The target was a twin-arginine translocation pathway signal protein from an unclassified Hyphomonas, possibly just one domain of it: MATACNSLPNEISRQDIDSESQQALNKLTSENSAARAIAGQSRAVLIFPSIVKAGLGVGGAFGEGQMRKGGVVTDYYSTFTGSWGLQAGAQKYGYAVFLMNNDAVKYVEDSDGWEIGVGPTVVLVNAGMAENLSTSTLKEDAYAFIFDQKGLMAGVSIEGTKITKLEK

The starting binder was a nanobody of 119 residues: QVQLQESGGGLVQAGGSLRLSCAASGTTFRIAYNGWYRQAPGKQREWVAGILPSGATYYADFVKGRFTISRDNAKNTVFLQMNSLKPEDTAVYYCNRVELDGDKIYAPWGKGTQVTVSS

Co-folded model of the target and the binder:
Amino acid sequence: MATACNSLPNEISRQDIDSESQQALNKLTSENSAARAIAGQSRAVLIFPSIVKAGLGVGGAFGEGQMRKGGVVTDYYSTFTGSWGLQAGAQKYGYAVFLMNNDAVKYVEDSDGWEIGVGPTVVLVNAGMAENLSTSTLKEDAYAFIFDQKGLMAGVSIEGTKITKLEK
Amino acid sequence: QVQLQESGGGLVQAGGSLRLSCAASGTTFRIAYNGWYRQAPGKQREWVAGILPSGATYYADFVKGRFTISRDNAKNTVFLQMNSLKPEDTAVYYCNRVELDGDKIYAPWGKGTQVTVSS
């Protein structure tokens, strides 16, 4: 059985996703100047404010989120990342992917499940890269941030991440 | 505090079916994830299936369409329908849930239910 294919989040879940997404984006862009600059040049953002991992054994990380264009929610998405660097205990973190051009946005919107690494180029912005990005030309199709309450997370990977639009 | 209890395990012949249930009781915060895991003797606990609040479902590759996760929100219960069982599916099956209260994370595990598949 593949990913879920026919459910929009119910109204309460949508309200939670919207509120948490706005809070996560506000926090990320207020605290990180690179994220703020990238967000300002982006055409859209995929934001998953509460990705969770159970913290035991081989497993994955899961979350629900949304695409926003110009601050407006356009669609809801789920995400799954297979095992990547086992972390101690249960975890909750945010994941934002800023899409920098209309072709990248259209690719994601039209895909039947987007696997990061296929189609648009995606770069994960770590703390070191974030310090230098303000002086560089932004050339990638997308920039990703993985963050928690303390800021950008170290030792994480976007490899093996699938992002799936939830049906309207 | 949420407590999880699995039921429905047992002994079944290869090719058979079992339906596992995971009933939740106690105080519930916002549910972010429900999942099933399994652990055979001497092996690491491995993920089997997961379901998100939206109803989106995900399965480990070894499931190959044989198992179905579902949820009954009114009964606060998560199910795992296991069909076409193989001896390799023999394990203790655990359910788990992740709940969020703002920044606080609660990730309780059930006590497990034994599934034994005879050849």

The site on the target spanned strands carrying V52, F62, E64, S78, F80 and K92, loops carrying A54, L56 and L166, and a helical region between P9 and E20. Numbering runs sequentially along each chain, without an antibody scheme.

Every structure and change in binding here was computed, and none was measured. Each variant was built on and compared with the best design so far, called the parent.

## P53I/Y59R

With P53I/Y59R in the binder's CDR2, computed binding went down. P53 had rested against target E64, whereas isoleucine only grazed E64 and N10. Y59 had hardly reached the target, and arginine made no lasting contact. The binder shifted, and its W47 lost a backbone hydrogen bond to target V58. Proline's rigidity may have helped shape the loop, though either swap could have been responsible.

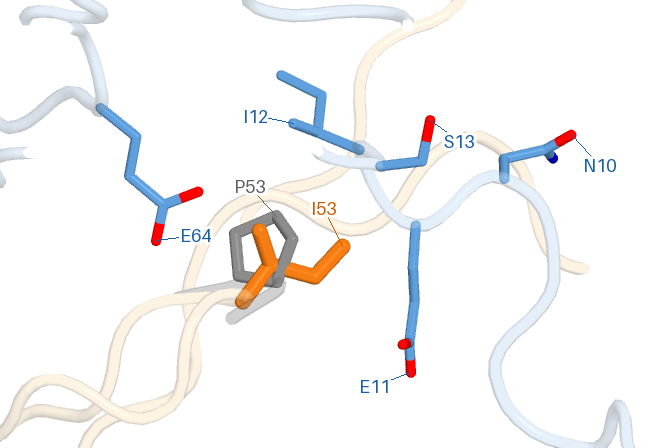
P53I is shown near target N10 and E64, with the old side chain gray, the new one orange and target residues blue. In every panel, a dashed line is a polar contact in that particular model; the text follows the consensus of the predictions, so the two can differ.

## A32F/Y58R

A32F in CDR1 and Y58R in CDR2 together scored below the parent. Phenylalanine extended the alanine's contact with target V52 to S50, F62 and G63. Arginine still lay against target F80, but left F62 and traded the tyrosine's hydrogen bond to S78 for one to T164. The pose moved, and binder R30 lost its salt bridge to target D16. These losses may have outweighed the wider contact.

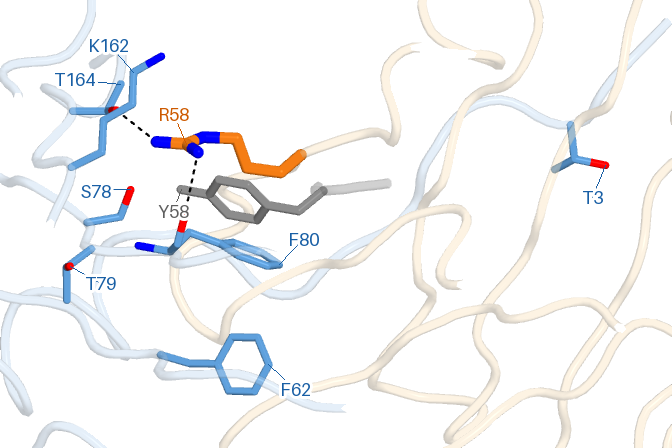
Y58R is shown with target F62, S78, F80 and T164.

## R30Q/Y33K

The CDR1 pair R30Q/Y33K scored far below the parent, with no reliable pose. R30 had formed salt bridges with target D16 and E20, which neutral glutamine cannot do. Y33 had leaned on target F62, a greasy neighbor for a charged lysine. Either change could have unsettled the complex.

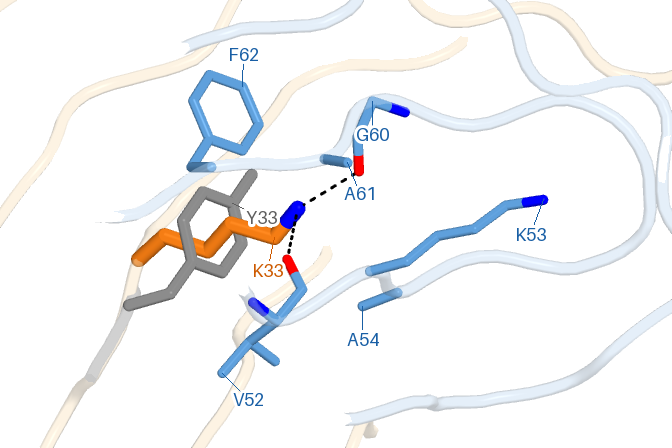
Y33K is shown near target V52, A54 and F62.

## A32L/S54L

Computed binding went up with A32L/S54L, which became the parent. L32 kept the contact with target V52 and added I12. In CDR2, L54 gave up serine's side-chain hydrogen bond to target E64 but kept the backbone one, and nestled among R14, I17, E64 and L166. The pose shifted, bringing binder I31 against target N10 and E11. Burying more nonpolar surface probably helped, though the two swaps shared the credit.

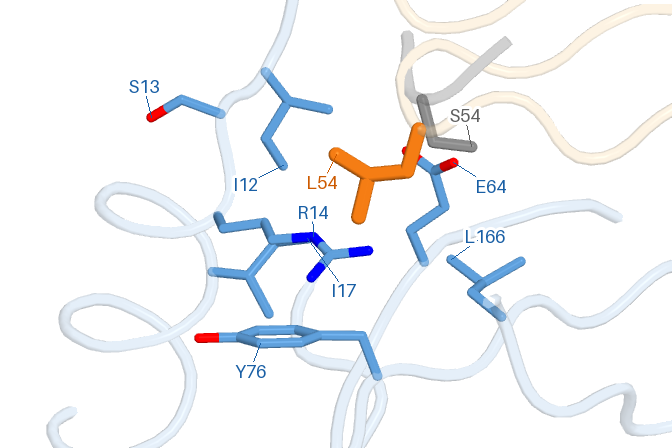
S54L is shown among target R14, I17, E64, Y76 and L166.

## L52Y

L52Y, in CDR2, sent computed binding sharply down, and the binder could not be placed with confidence. The leucine had sat against target F62 and E64. A larger, rigid ring may not have fitted against that strand.

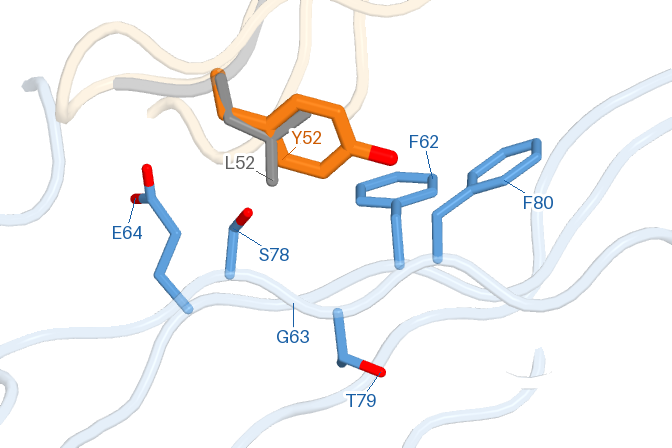
L52Y is shown beside target F62, G63 and E64.

## I31K/L54G

I31K/L54G scored well below the parent and adopted a different pose. In CDR1, I31 had touched target N10 and E11 and made a backbone hydrogen bond to N10, while lysine held no stable contact. G54 retained the backbone bond to target E64 but had no side chain to fill the leucine's place, a plausible part of the loss.

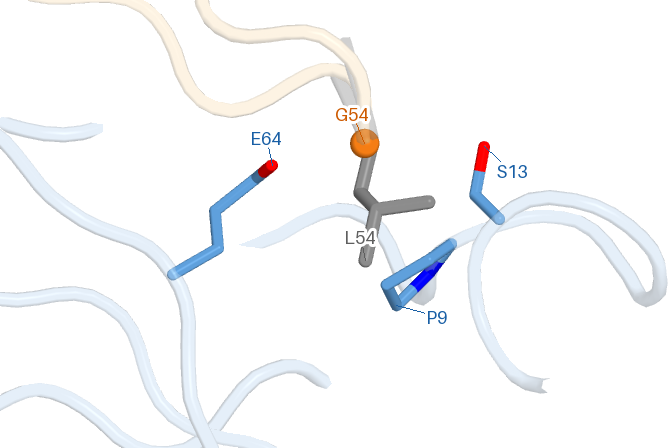
L54G is shown near target P9, S13 and E64, with the old binder overlaid on the new pose.

## L52R

Computed binding fell steeply with L52R. Arginine still touched target F62 and E64, added G63 and even formed a salt bridge with E64. However, binder L54 lost its backbone hydrogen bond to that same glutamate. The new charge pair apparently could not make up for disturbing the loop's fit.

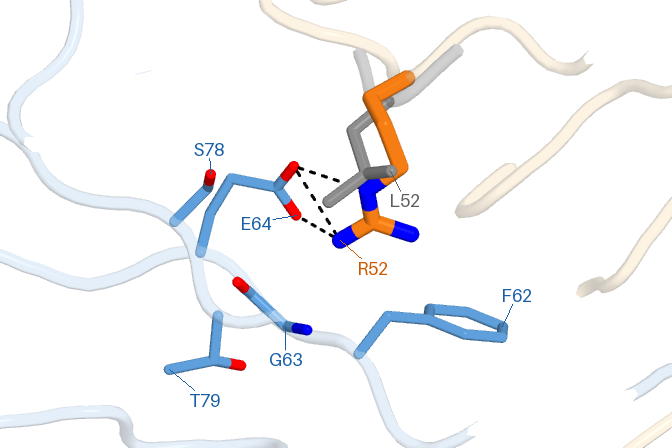
L52R is shown with target F62, G63 and E64.

## R30V/Y58M

R30V/Y58M landed far below the parent. Valine stayed against target I12 but lost the salt bridge to E20. Methionine lay on target F62 and F80 but could not replace the tyrosine's hydrogen bond to S78. As the pose shifted, binder D103 also lost its salt bridge to target K92. Nonpolar contact seemed a poor substitute for these polar links.

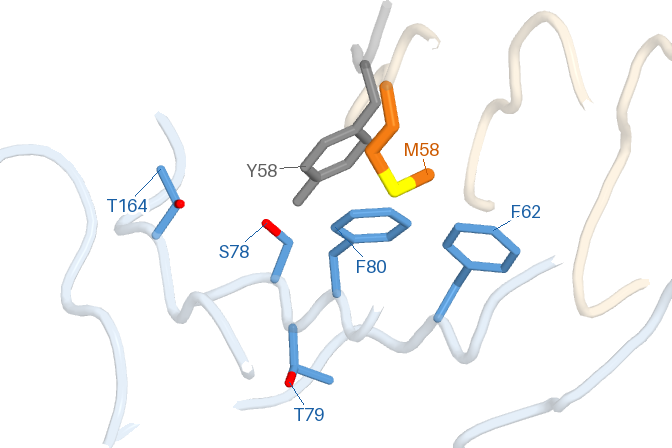
Y58M is shown with target F62, S78 and F80.

## L54V

With L54V, computed binding dropped a long way and no dependable pose emerged. Valine is hydrophobic too, but it is shorter and branches next to the backbone. It probably could not reach across target R14, I17 and L166 as leucine had.

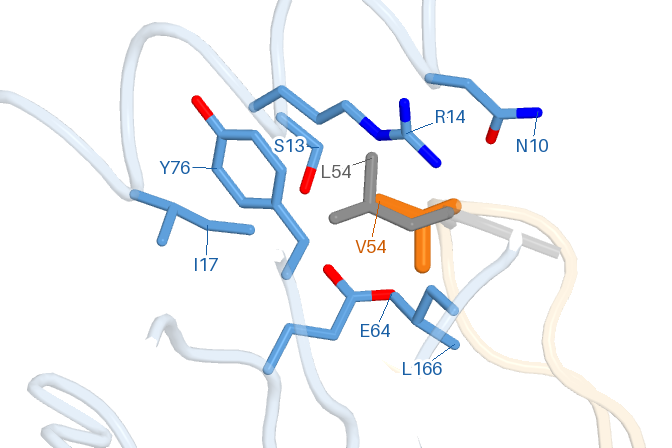
L54V is shown near target R14, I17, E64 and L166.

## L52I

L52I also scored far below the parent, and its placement was uncertain. Isoleucine matches leucine in size and greasiness, differing in where it branches. Taken with tyrosine and arginine, this suggested that the spot against target F62 and E64 depended on leucine's particular shape.

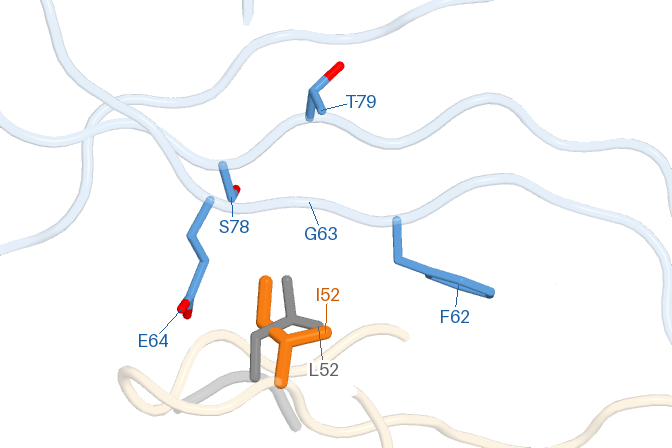
L52I is shown beside target F62, G63 and E64.

## G55F/A56I

Computed binding went far down with G55F/A56I in CDR2, leaving no trustworthy pose. G55 had only brushed target E64, and A56 had only brushed S78 and L166, so lost contacts explained little. The loop may have needed small residues here, or glycine's freedom to turn.

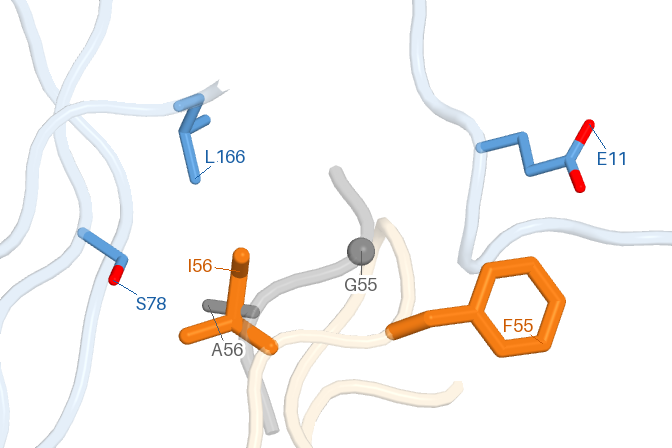
G55F/A56I is shown near target E11, S78 and L166.

## P53S/L54S

P53S/L54S scored much lower than the parent. Both serines hydrogen-bonded to target E64, but the proline's contacts with E11 and I12 disappeared, as did the leucine's with R14 and I17. Extra hydrogen bonds, which compete with water, apparently did not repay the lost packing.

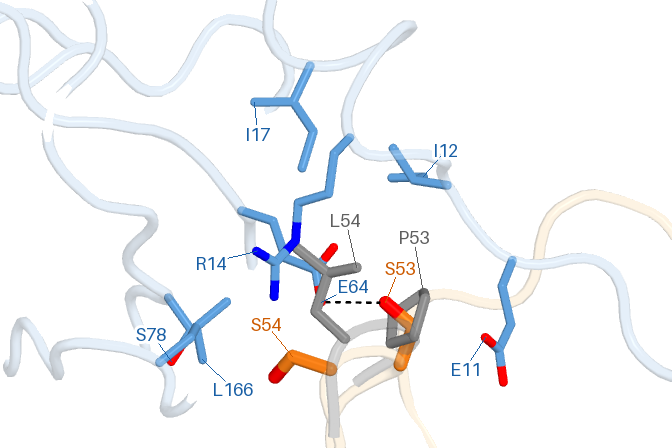
P53S/L54S is shown with target E11, I12, R14, I17 and E64.

## L54I

L54I brought a large fall in computed binding. Isoleucine kept target R14, E64 and L166, along with the backbone hydrogen bond, but lost I17. The pose shifted, and binder I31 let go of target E11 and its bond to N10. As with valine, branching beside the backbone seemed to limit the reach into this pocket.

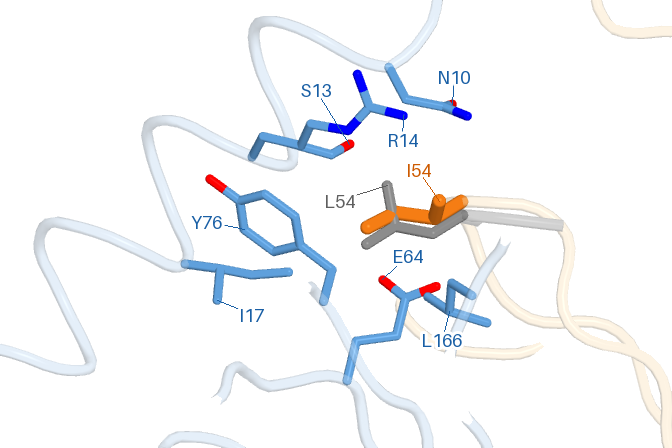
L54I is shown among target R14, I17, E64 and L166.

## V98F

V98F, in CDR3, scored above the parent and replaced it. Valine had touched target F62, whereas the phenylalanine ring spread over V52, K53 and A54. The binder resettled, with its L32 reaching target S50, its Y33 reaching A54 and its R30 returning to D16. Binder I31 again lost its bond to target N10, so that bond was evidently dispensable. Fuller cover of the largely nonpolar patch was the likely gain.

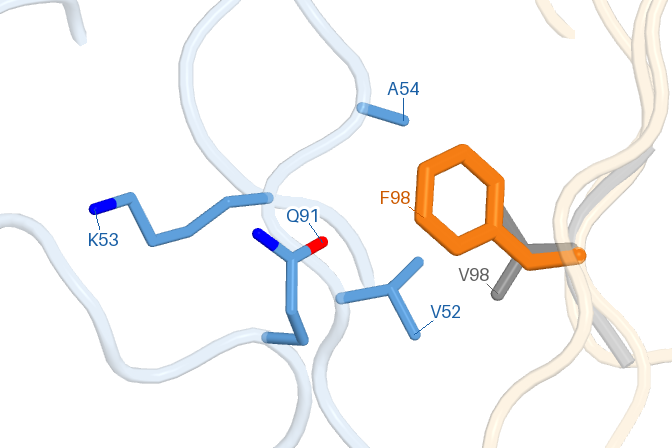
V98F is shown with target V52, K53, A54 and Q91, with the old binder overlaid on the new pose.

## Y33F/K104D

Computed binding rose with Y33F/K104D, and this variant became the parent. F33 kept the tyrosine's contacts with target A54 and F62 and added V52, so dropping the hydroxyl may have suited this hydrophobic surface. In CDR3, neither lysine nor aspartate at 104 touched the target consistently. The charge reversal could still have acted at a distance, and the two effects were not separated.

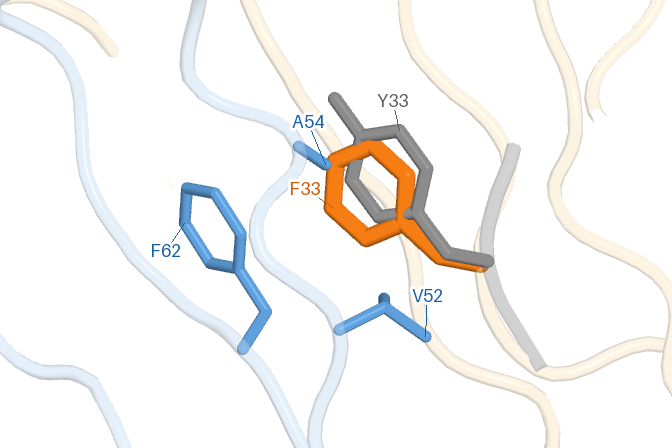
Y33F is shown with target V52, A54 and F62.

## P53S/A56Y

P53S/A56Y came in far below the parent. Serine replaced the proline's packing on target E64 with a backbone hydrogen bond, and tyrosine reached T164 and L166. The binder shifted, and target A54 lost both its contact with binder F33 and its backbone hydrogen bond from binder Y37. Remodeling CDR2 seemed to have cost contacts elsewhere.

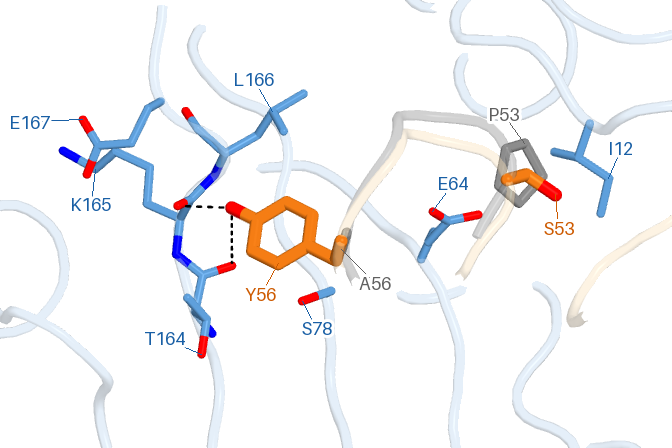
P53S/A56Y is shown with target E64, T164 and L166.

## Y58R/L100F

Computed binding dropped heavily with Y58R/L100F. Arginine stayed on target F62 and F80 but lost S78 and its hydrogen bond. In CDR3, F100 simply lay against target K92, as leucine had. Every replacement of Y58 had broken the S78 bond and scored lower, which pointed to the tyrosine, although it was never swapped alone.

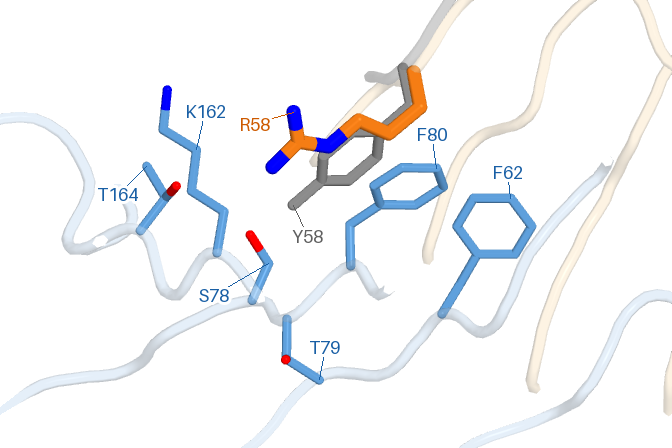
Y58R is shown with target F62, S78 and F80.

## The best design

The best design carried A32L/Y33F/S54L/V98F/K104D and scored far above the start, with a confidently predicted interface: QVQLQESGGGLVQAGGSLRLSCAASGTTFRILFNGWYRQAPGKQREWVAGILPLGATYYADFVKGRFTISRDNAKNTVFLQMNSLKPEDTAVYYCNRFELDGDDIYAPWGKGTQVTVSS

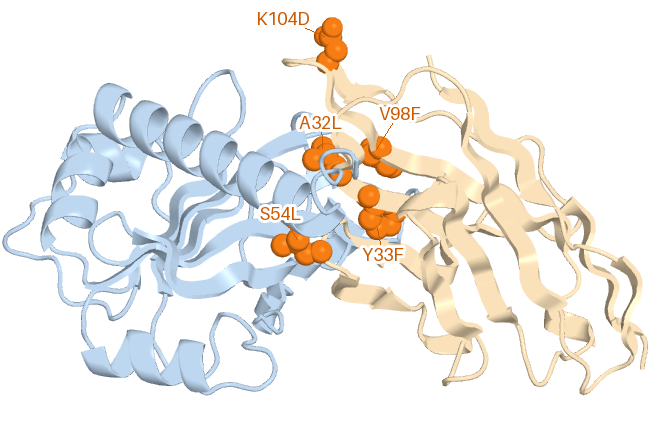
The whole final complex is shown with the target pale blue, the binder pale orange and the side chains that differ from the start as orange spheres.

The predictions favored hydrophobic cover for the target's V52, A54 and F62 patch, supplied by binder L32, F33 and F98. Framework residues Y37, W47 and W109 extended that cover across target A54 to L56.

In CDR2, they favored leucine at 52 against target E64, and leucine at 54 in the pocket lined by target R14, I17 and L166, with its backbone bonded to E64. With less certainty, since these changed only in pairs, they favored proline at 53, small residues at 55 and 56, tyrosine at 58 for target S78 and F80, and arginine at 30 for target D16 and E20.

They disfavored branching next to the backbone at binder positions 52 and 54, a ring or a charge at 52, and giving up close packing for extra polar bonds to target E64.